The starting design is an antibody Fv directed at a lipocalin-like domain-containing protein from Hyphomicrobiales.

Target: MKSIRVVVALAAGLLSTAAAHAGGVPDLTGTWKLADQAFAASRVGSGNKYFGTLPKPAFGTPDQAFVYTIDKQDGRAFYGTATGPNGKSEVEVGVVRFDNNTFLMSSDSGTVQGRILGKKKIEICWTDALPSWNAVSCGLYKKVK

Starting design: VH: EVKLLESGPGLVAPSESLSITCTISGFSLTKNHVSWIRQPPGKGLEWLGVIWSDGDTDFNSLFKSRLSITRDNSKSQVFLEMDSLQTDDTAMYYCAKEEGLIPFAYWGQGTSVTVSS VL: EIVMTQSPKFMSTSIGDRVNITCKATQNVFSFVTWYQQKPGQSPQALIFLVSKRNTGVPARFTGSGSGTDFTLTINNVKSEDLADYFCLQDQGDTETFGSGTKLEIK

Structures and outcomes alike are computed, not measured, with each substitution's effect inferred from a predicted interface. Numbering is sequential along each chain, and residues without a VH or VL label belong to the target.

CDR-H2 and CDR-L3 meet the target's Lys119–Lys120 loop, while CDR-H3, CDR-L1 and CDR-L2 lie against neighbouring strands. VL Phe30 and VL Phe32 rest on Leu140, and VL Asp91 pairs with Lys121. This is the initial working design.

## Variant 1: CDR-H3 and CDR-L3

With VH Glu98Lys, VH Leu101Tyr and VL Asp91Glu, predicted affinity falls sharply. No reliable binding arrangement emerges. VH Leu101 originally rests against Ala35 and Lys142, where tyrosine may be too bulky. VH Glu98 has no steady contact, but reversing its charge near a lysine-rich surface could be costly. The individual effects cannot be separated.

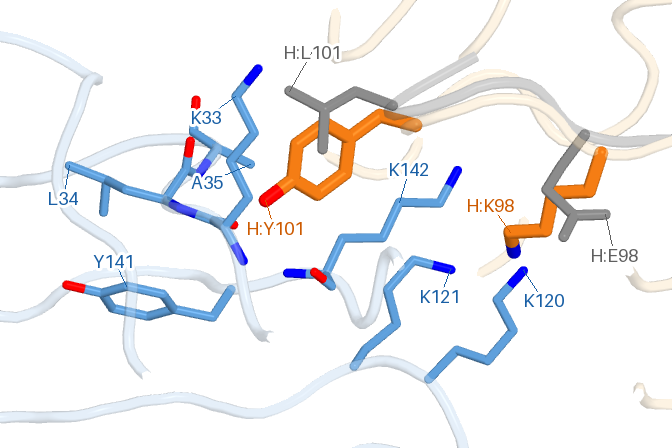
VH Leu101Tyr and VH Glu98Lys overlaid on the earlier pose near Ala35 and Lys142, with old side chains gray, new ones orange and target residues blue. Here and below, any dashes link polar atoms that lie close in one sampled model; the text goes by what most predictions agree on, which may be fewer bonds.

## Variant 2: CDR-H3 and CDR-L2

Combining VH Glu98Ala, VL Leu50Trp and VL Lys53Asn causes a steep fall in predicted affinity. The model cannot place the antibody with confidence. VL Leu50 normally sits against Ala35, which VL Lys53 only grazes. Tryptophan might crowd that spot, and the loss of the VH acid may also matter.

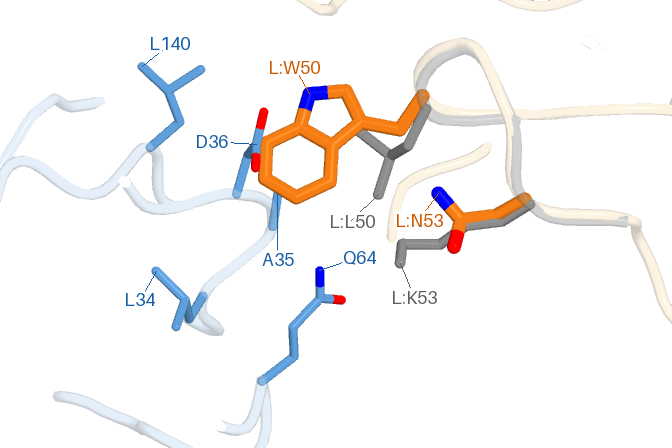
VL Leu50Trp and VL Lys53Asn overlaid on the earlier pose near Ala35, Asp36 and Gln64.

## Variant 3: CDR-H2, CDR-H3 and CDR-L1

Predicted affinity falls far with VH Trp52Leu, VH Leu101Met and VL Ser31Tyr. The pose becomes uncertain. The variant removes the indole lying against Lys120, puts a more flexible chain beside Ala35 and Lys142, and replaces the small hydrogen-bond partner of Asp36 with a ring. Any of these could be responsible.

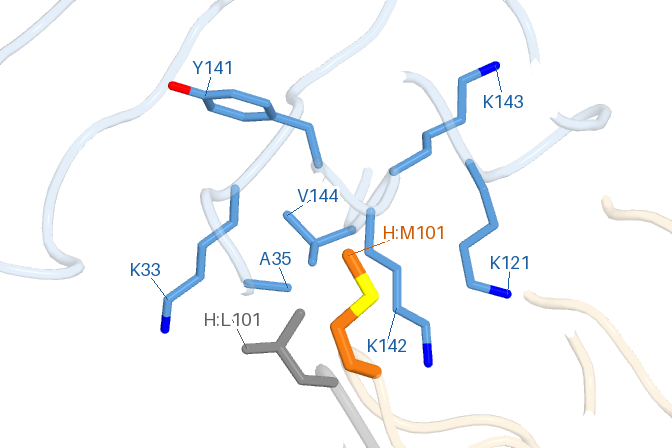
VH Leu101Met overlaid on the earlier pose near Ala35 and Lys142.

## Variant 4: the VL loops

VL Phe32Glu, VL Leu50Thr and VL Gln92Tyr together bring a large fall in predicted affinity. Again the placement is unresolved. VL Phe32 covers Leu140 and Lys121; glutamate could suit the lysine's charge but is a poor neighbour for leucine. Threonine offers Ala35 less nonpolar surface, while tyrosine adds bulk where VL Gln92 only skims Leu117 and Lys121.

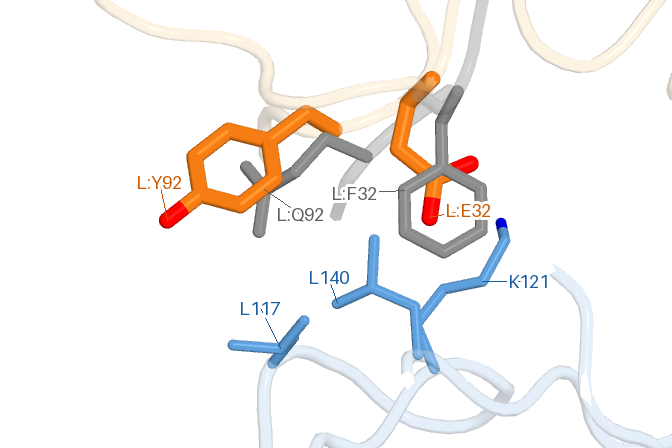
VL Phe32Glu and VL Gln92Tyr overlaid on the earlier pose near Leu117, Lys121 and Leu140.

## Variant 5: VL position 31

With VL Ser31Gly alone, predicted affinity falls steeply. The serine nestles against Asp36 and hydrogen-bonds to it, whereas the glycine variant finds no dependable pose. Losing the hydroxyl is a plausible cause, and glycine may also loosen the loop carrying both neighbouring phenylalanines.

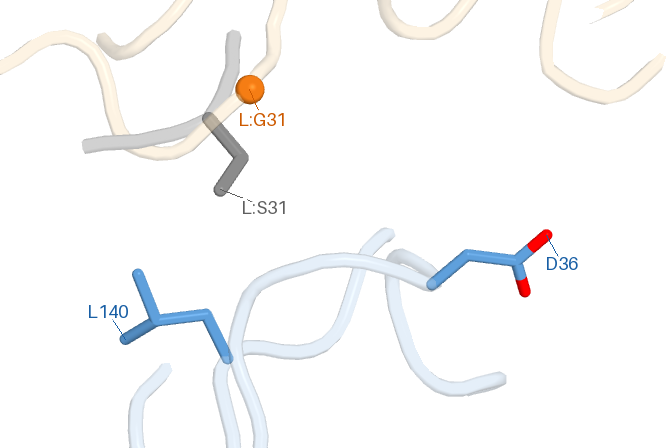
VL Ser31Gly beside Asp36 and Leu140.

## Variant 6: CDR-H2 and CDR-H3

A large fall in predicted affinity follows VH Trp52Phe, VH Gly100Ser and VH Pro103Tyr. The complex is no longer modelled with confidence. Phenylalanine offers Lys120 a smaller ring. The other substitutions could reshape CDR-H3, where the VH Gly100 backbone hydrogen-bonds to Lys142 and VH Pro103 lies at the edge of contact.

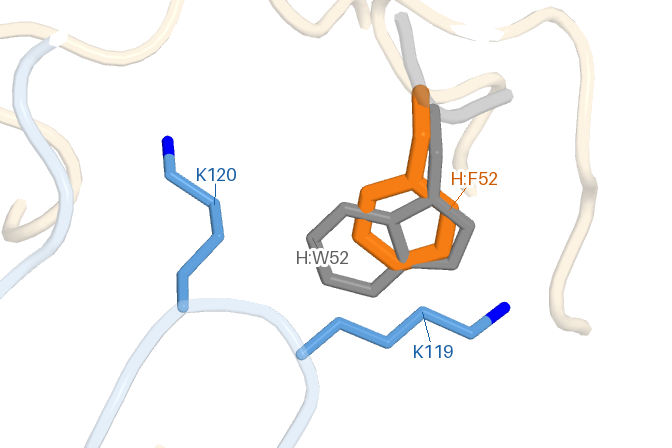
VH Trp52Phe overlaid on the earlier pose near Lys119 and Lys120.

## Variant 7: VL position 91

On substituting VL Asp91Asn, predicted affinity falls sharply. Aspartate holds Lys121 through a salt bridge and a backbone hydrogen bond; with asparagine, no convincing pose remains. Because the amide keeps nearly the same shape, the negative charge is probably what matters.

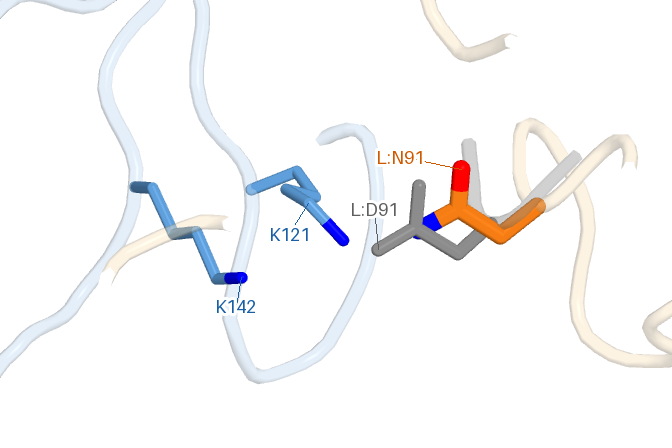
VL Asp91Asn overlaid on the earlier pose near Lys121 and Lys142.

## Variant 8: VL position 94

VL Asp94Gly produces a steep fall in predicted affinity. The aspartate lies along Gly118 and Lys119 and hydrogen-bonds to the latter's backbone. Glycine cannot supply that side-chain grip, which may explain why the antibody's position becomes uncertain. The starting design remains the working design.

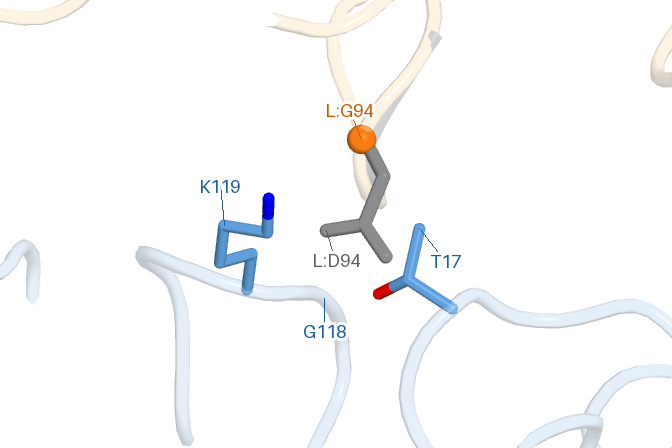
VL Asp94Gly beside Gly118 and Lys119.

## Variant 9: CDR-L1 and CDR-L3

With VL Phe30Tyr, VL Asp91Glu and VL Gln92Ser, predicted affinity rises. Tyrosine keeps the ring against Leu117 and Leu140 and turns a simple contact with Arg115 into a hydrogen bond. The longer glutamate retains Lys121 and also forms a salt bridge to Lys142. Serine, like glutamine, hardly engages the target.

No substitution can take sole credit, but the result suggests that VL Asp91Glu is not by itself the problem in variant 1. This becomes the working design.

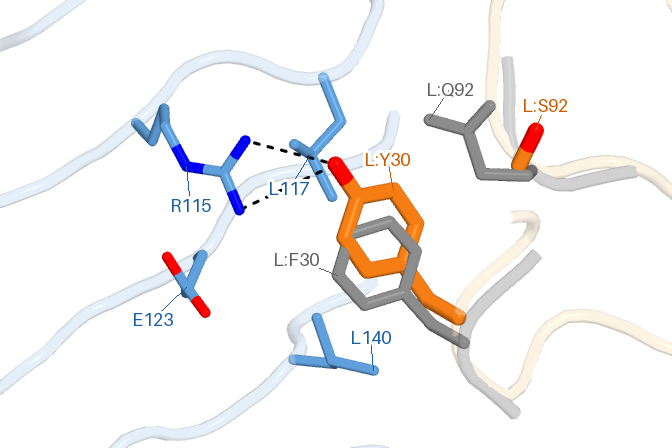
VL Phe30Tyr and VL Gln92Ser near Arg115, Leu117 and Leu140.

## Variant 10: VH position 34

VH Val34Ile leaves predicted affinity essentially unchanged. Neither side chain at this CDR-H1 position makes steady contact with the target, so the extra methylene appears to offer nothing. Valine stays.

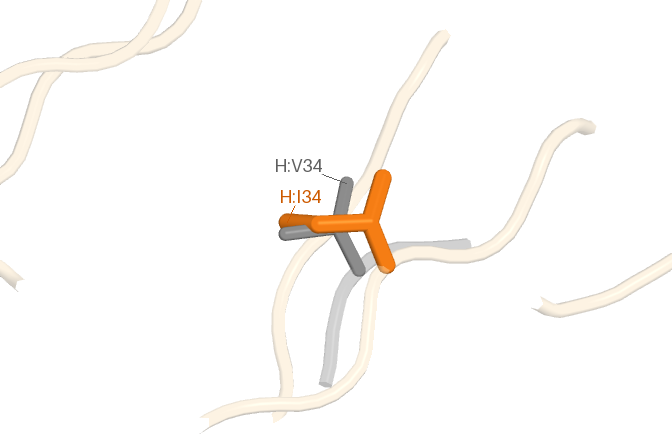
VH Val34Ile, with no target residue close enough to draw.

## Variant 11: VH position 100

Predicted affinity rises with VH Gly100Glu. In the working design, this glycine only brushes Lys142 and Val144. Glutamate reaches Lys33, lying against it and forming a salt bridge, and VH Asp54 gains a bridge to Lys120. The benefit probably comes from pairing more of the target's positive charges. The substitution is carried forward.

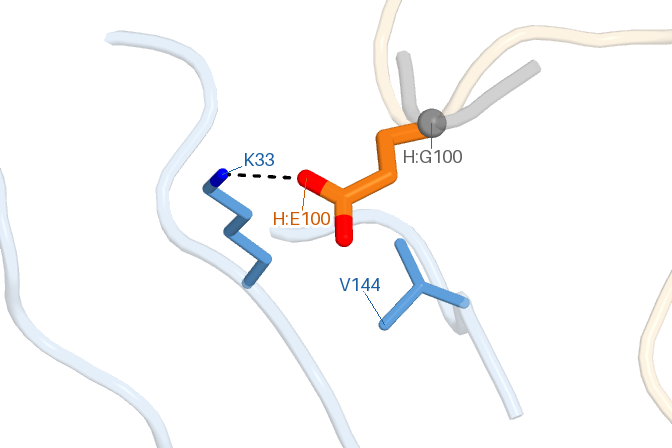
VH Gly100Glu beside Lys33 and Val144.

## Variant 12: VH position 33

Introducing VH His33Asp gives a rise in predicted affinity. Histidine makes only glancing contact with Lys143, whereas aspartate forms a salt bridge to Lys120. Around it, VH Ser53 gains a hydrogen bond to Lys120, VH Trp52 extends its contact to Lys119, and VH Asp54 switches from Lys120 to Lys119.

The bridges from VH Asp58 to Lys119 and from VH Glu98 to Lys142 are lost, but the closer hold on the lysine loop seems to outweigh them. The substitution joins the working design.

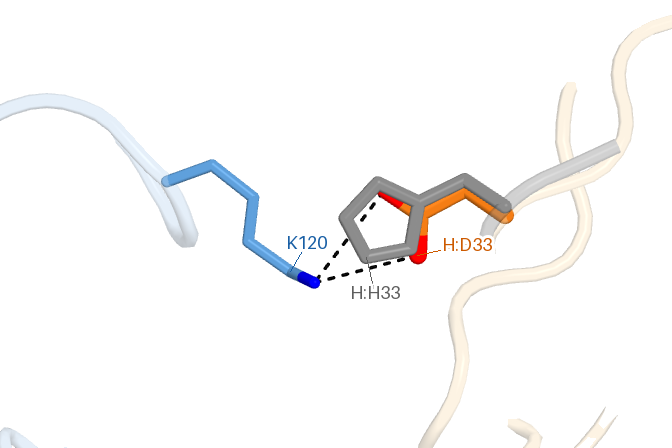
VH His33Asp beside Lys120, with the old binder overlaid on the new pose.

## Variant 13: VL position 92

With VL Ser92Phe, predicted affinity falls. The ring settles against Leu117, which serine scarcely reaches, and VH Glu98 regains Lys142. However, VH Ser53 loses its hydrogen bond to Lys120, VH Asp54 its bridge to Lys119, and VH Asp56 its packing against Lys119. The added bulk may shift the antibody enough to loosen CDR-H2, so serine is kept.

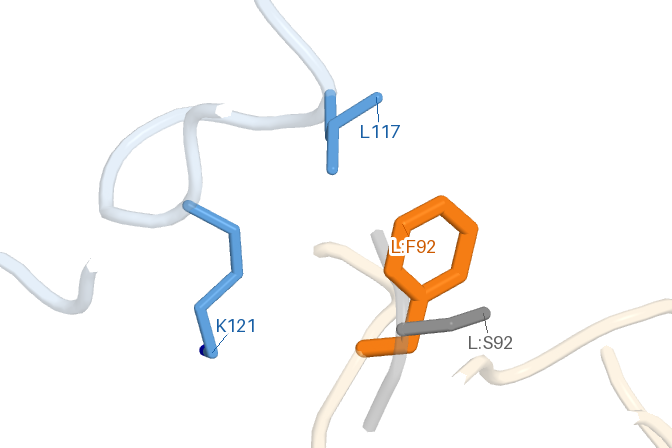
VL Ser92Phe beside Leu117 and Lys121.

## Variant 14: CDR-H2, CDR-L1 and CDR-L3

Under VH Asp54Arg, VL Tyr30Thr and VL Asp94Phe, predicted affinity falls. Arginine trades the Lys119 bridge for one to Asp27, but sits near the like charge of Lys143. Threonine keeps Leu140 while giving up Arg115 and Leu117. Phenylalanine still lies along Gly118 and Lys119, without the hydrogen bond.

CDR-H3 gains some contacts and loses another, and CDR-H2 loosens further. The cost cannot be assigned to one substitution, and none is kept.

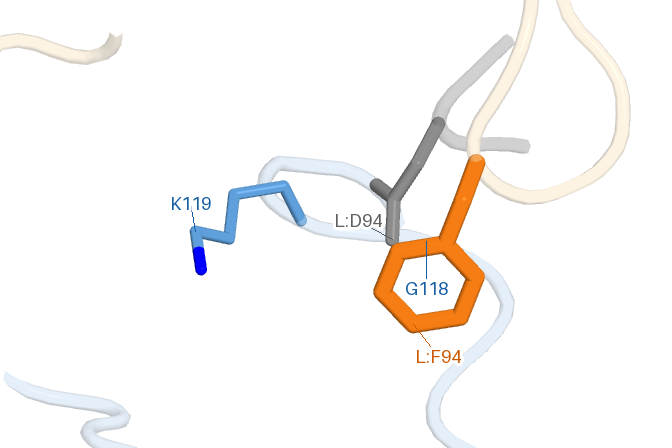
VL Asp94Phe beside Gly118 and Lys119.

## What the predictions favor

The best design is variant 12, carrying VH His33Asp, VH Gly100Glu, VL Phe30Tyr, VL Asp91Glu and VL Gln92Ser. Its interface is modelled with confidence, and its predicted affinity is far above that of the start.

Final design: VH: EVKLLESGPGLVAPSESLSITCTISGFSLTKNDVSWIRQPPGKGLEWLGVIWSDGDTDFNSLFKSRLSITRDNSKSQVFLEMDSLQTDDTAMYYCAKEEELIPFAYWGQGTSVTVSS VL: EIVMTQSPKFMSTSIGDRVNITCKATQNVYSFVTWYQQKPGQSPQALIFLVSKRNTGVPARFTGSGSGTDFTLTINNVKSEDLADYFCLQESGDTETFGSGTKLEIK

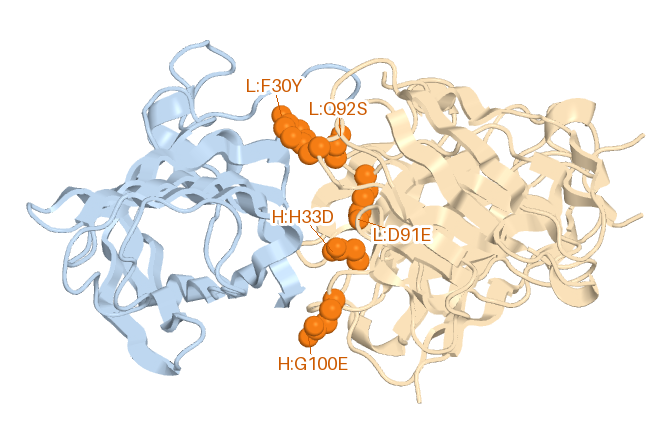
The final complex, with the target pale blue, the binder pale orange and side chains that differ from the start as orange spheres.

The predictions favor acids placed within reach of the target's lysines: VH Asp33 for Lys120, VH Asp54 and VH Asp56 for Lys119, VH Glu100 for Lys33, and VL Glu91 for Lys121 and Lys142. They also favor hydrogen-bonding side chains at VL 31, facing Asp36, and VL 94, facing the Lys119 backbone.

Aromatic rings at VL 30 and VL 32 cover the Leu117–Leu140 patch, VH Trp52 lies against the lysine loop, and VH Leu101 and VL Leu50 meet Lys142 and Ala35 respectively. These positions change only in combinations, so their individual requirements are less certain.

The predictions disfavor neutralizing VL 91, glycine at VL 31 or VL 94, and a bulky ring at VL 92. More tentatively, they disfavor replacing VH acids with basic residues near this positively charged surface.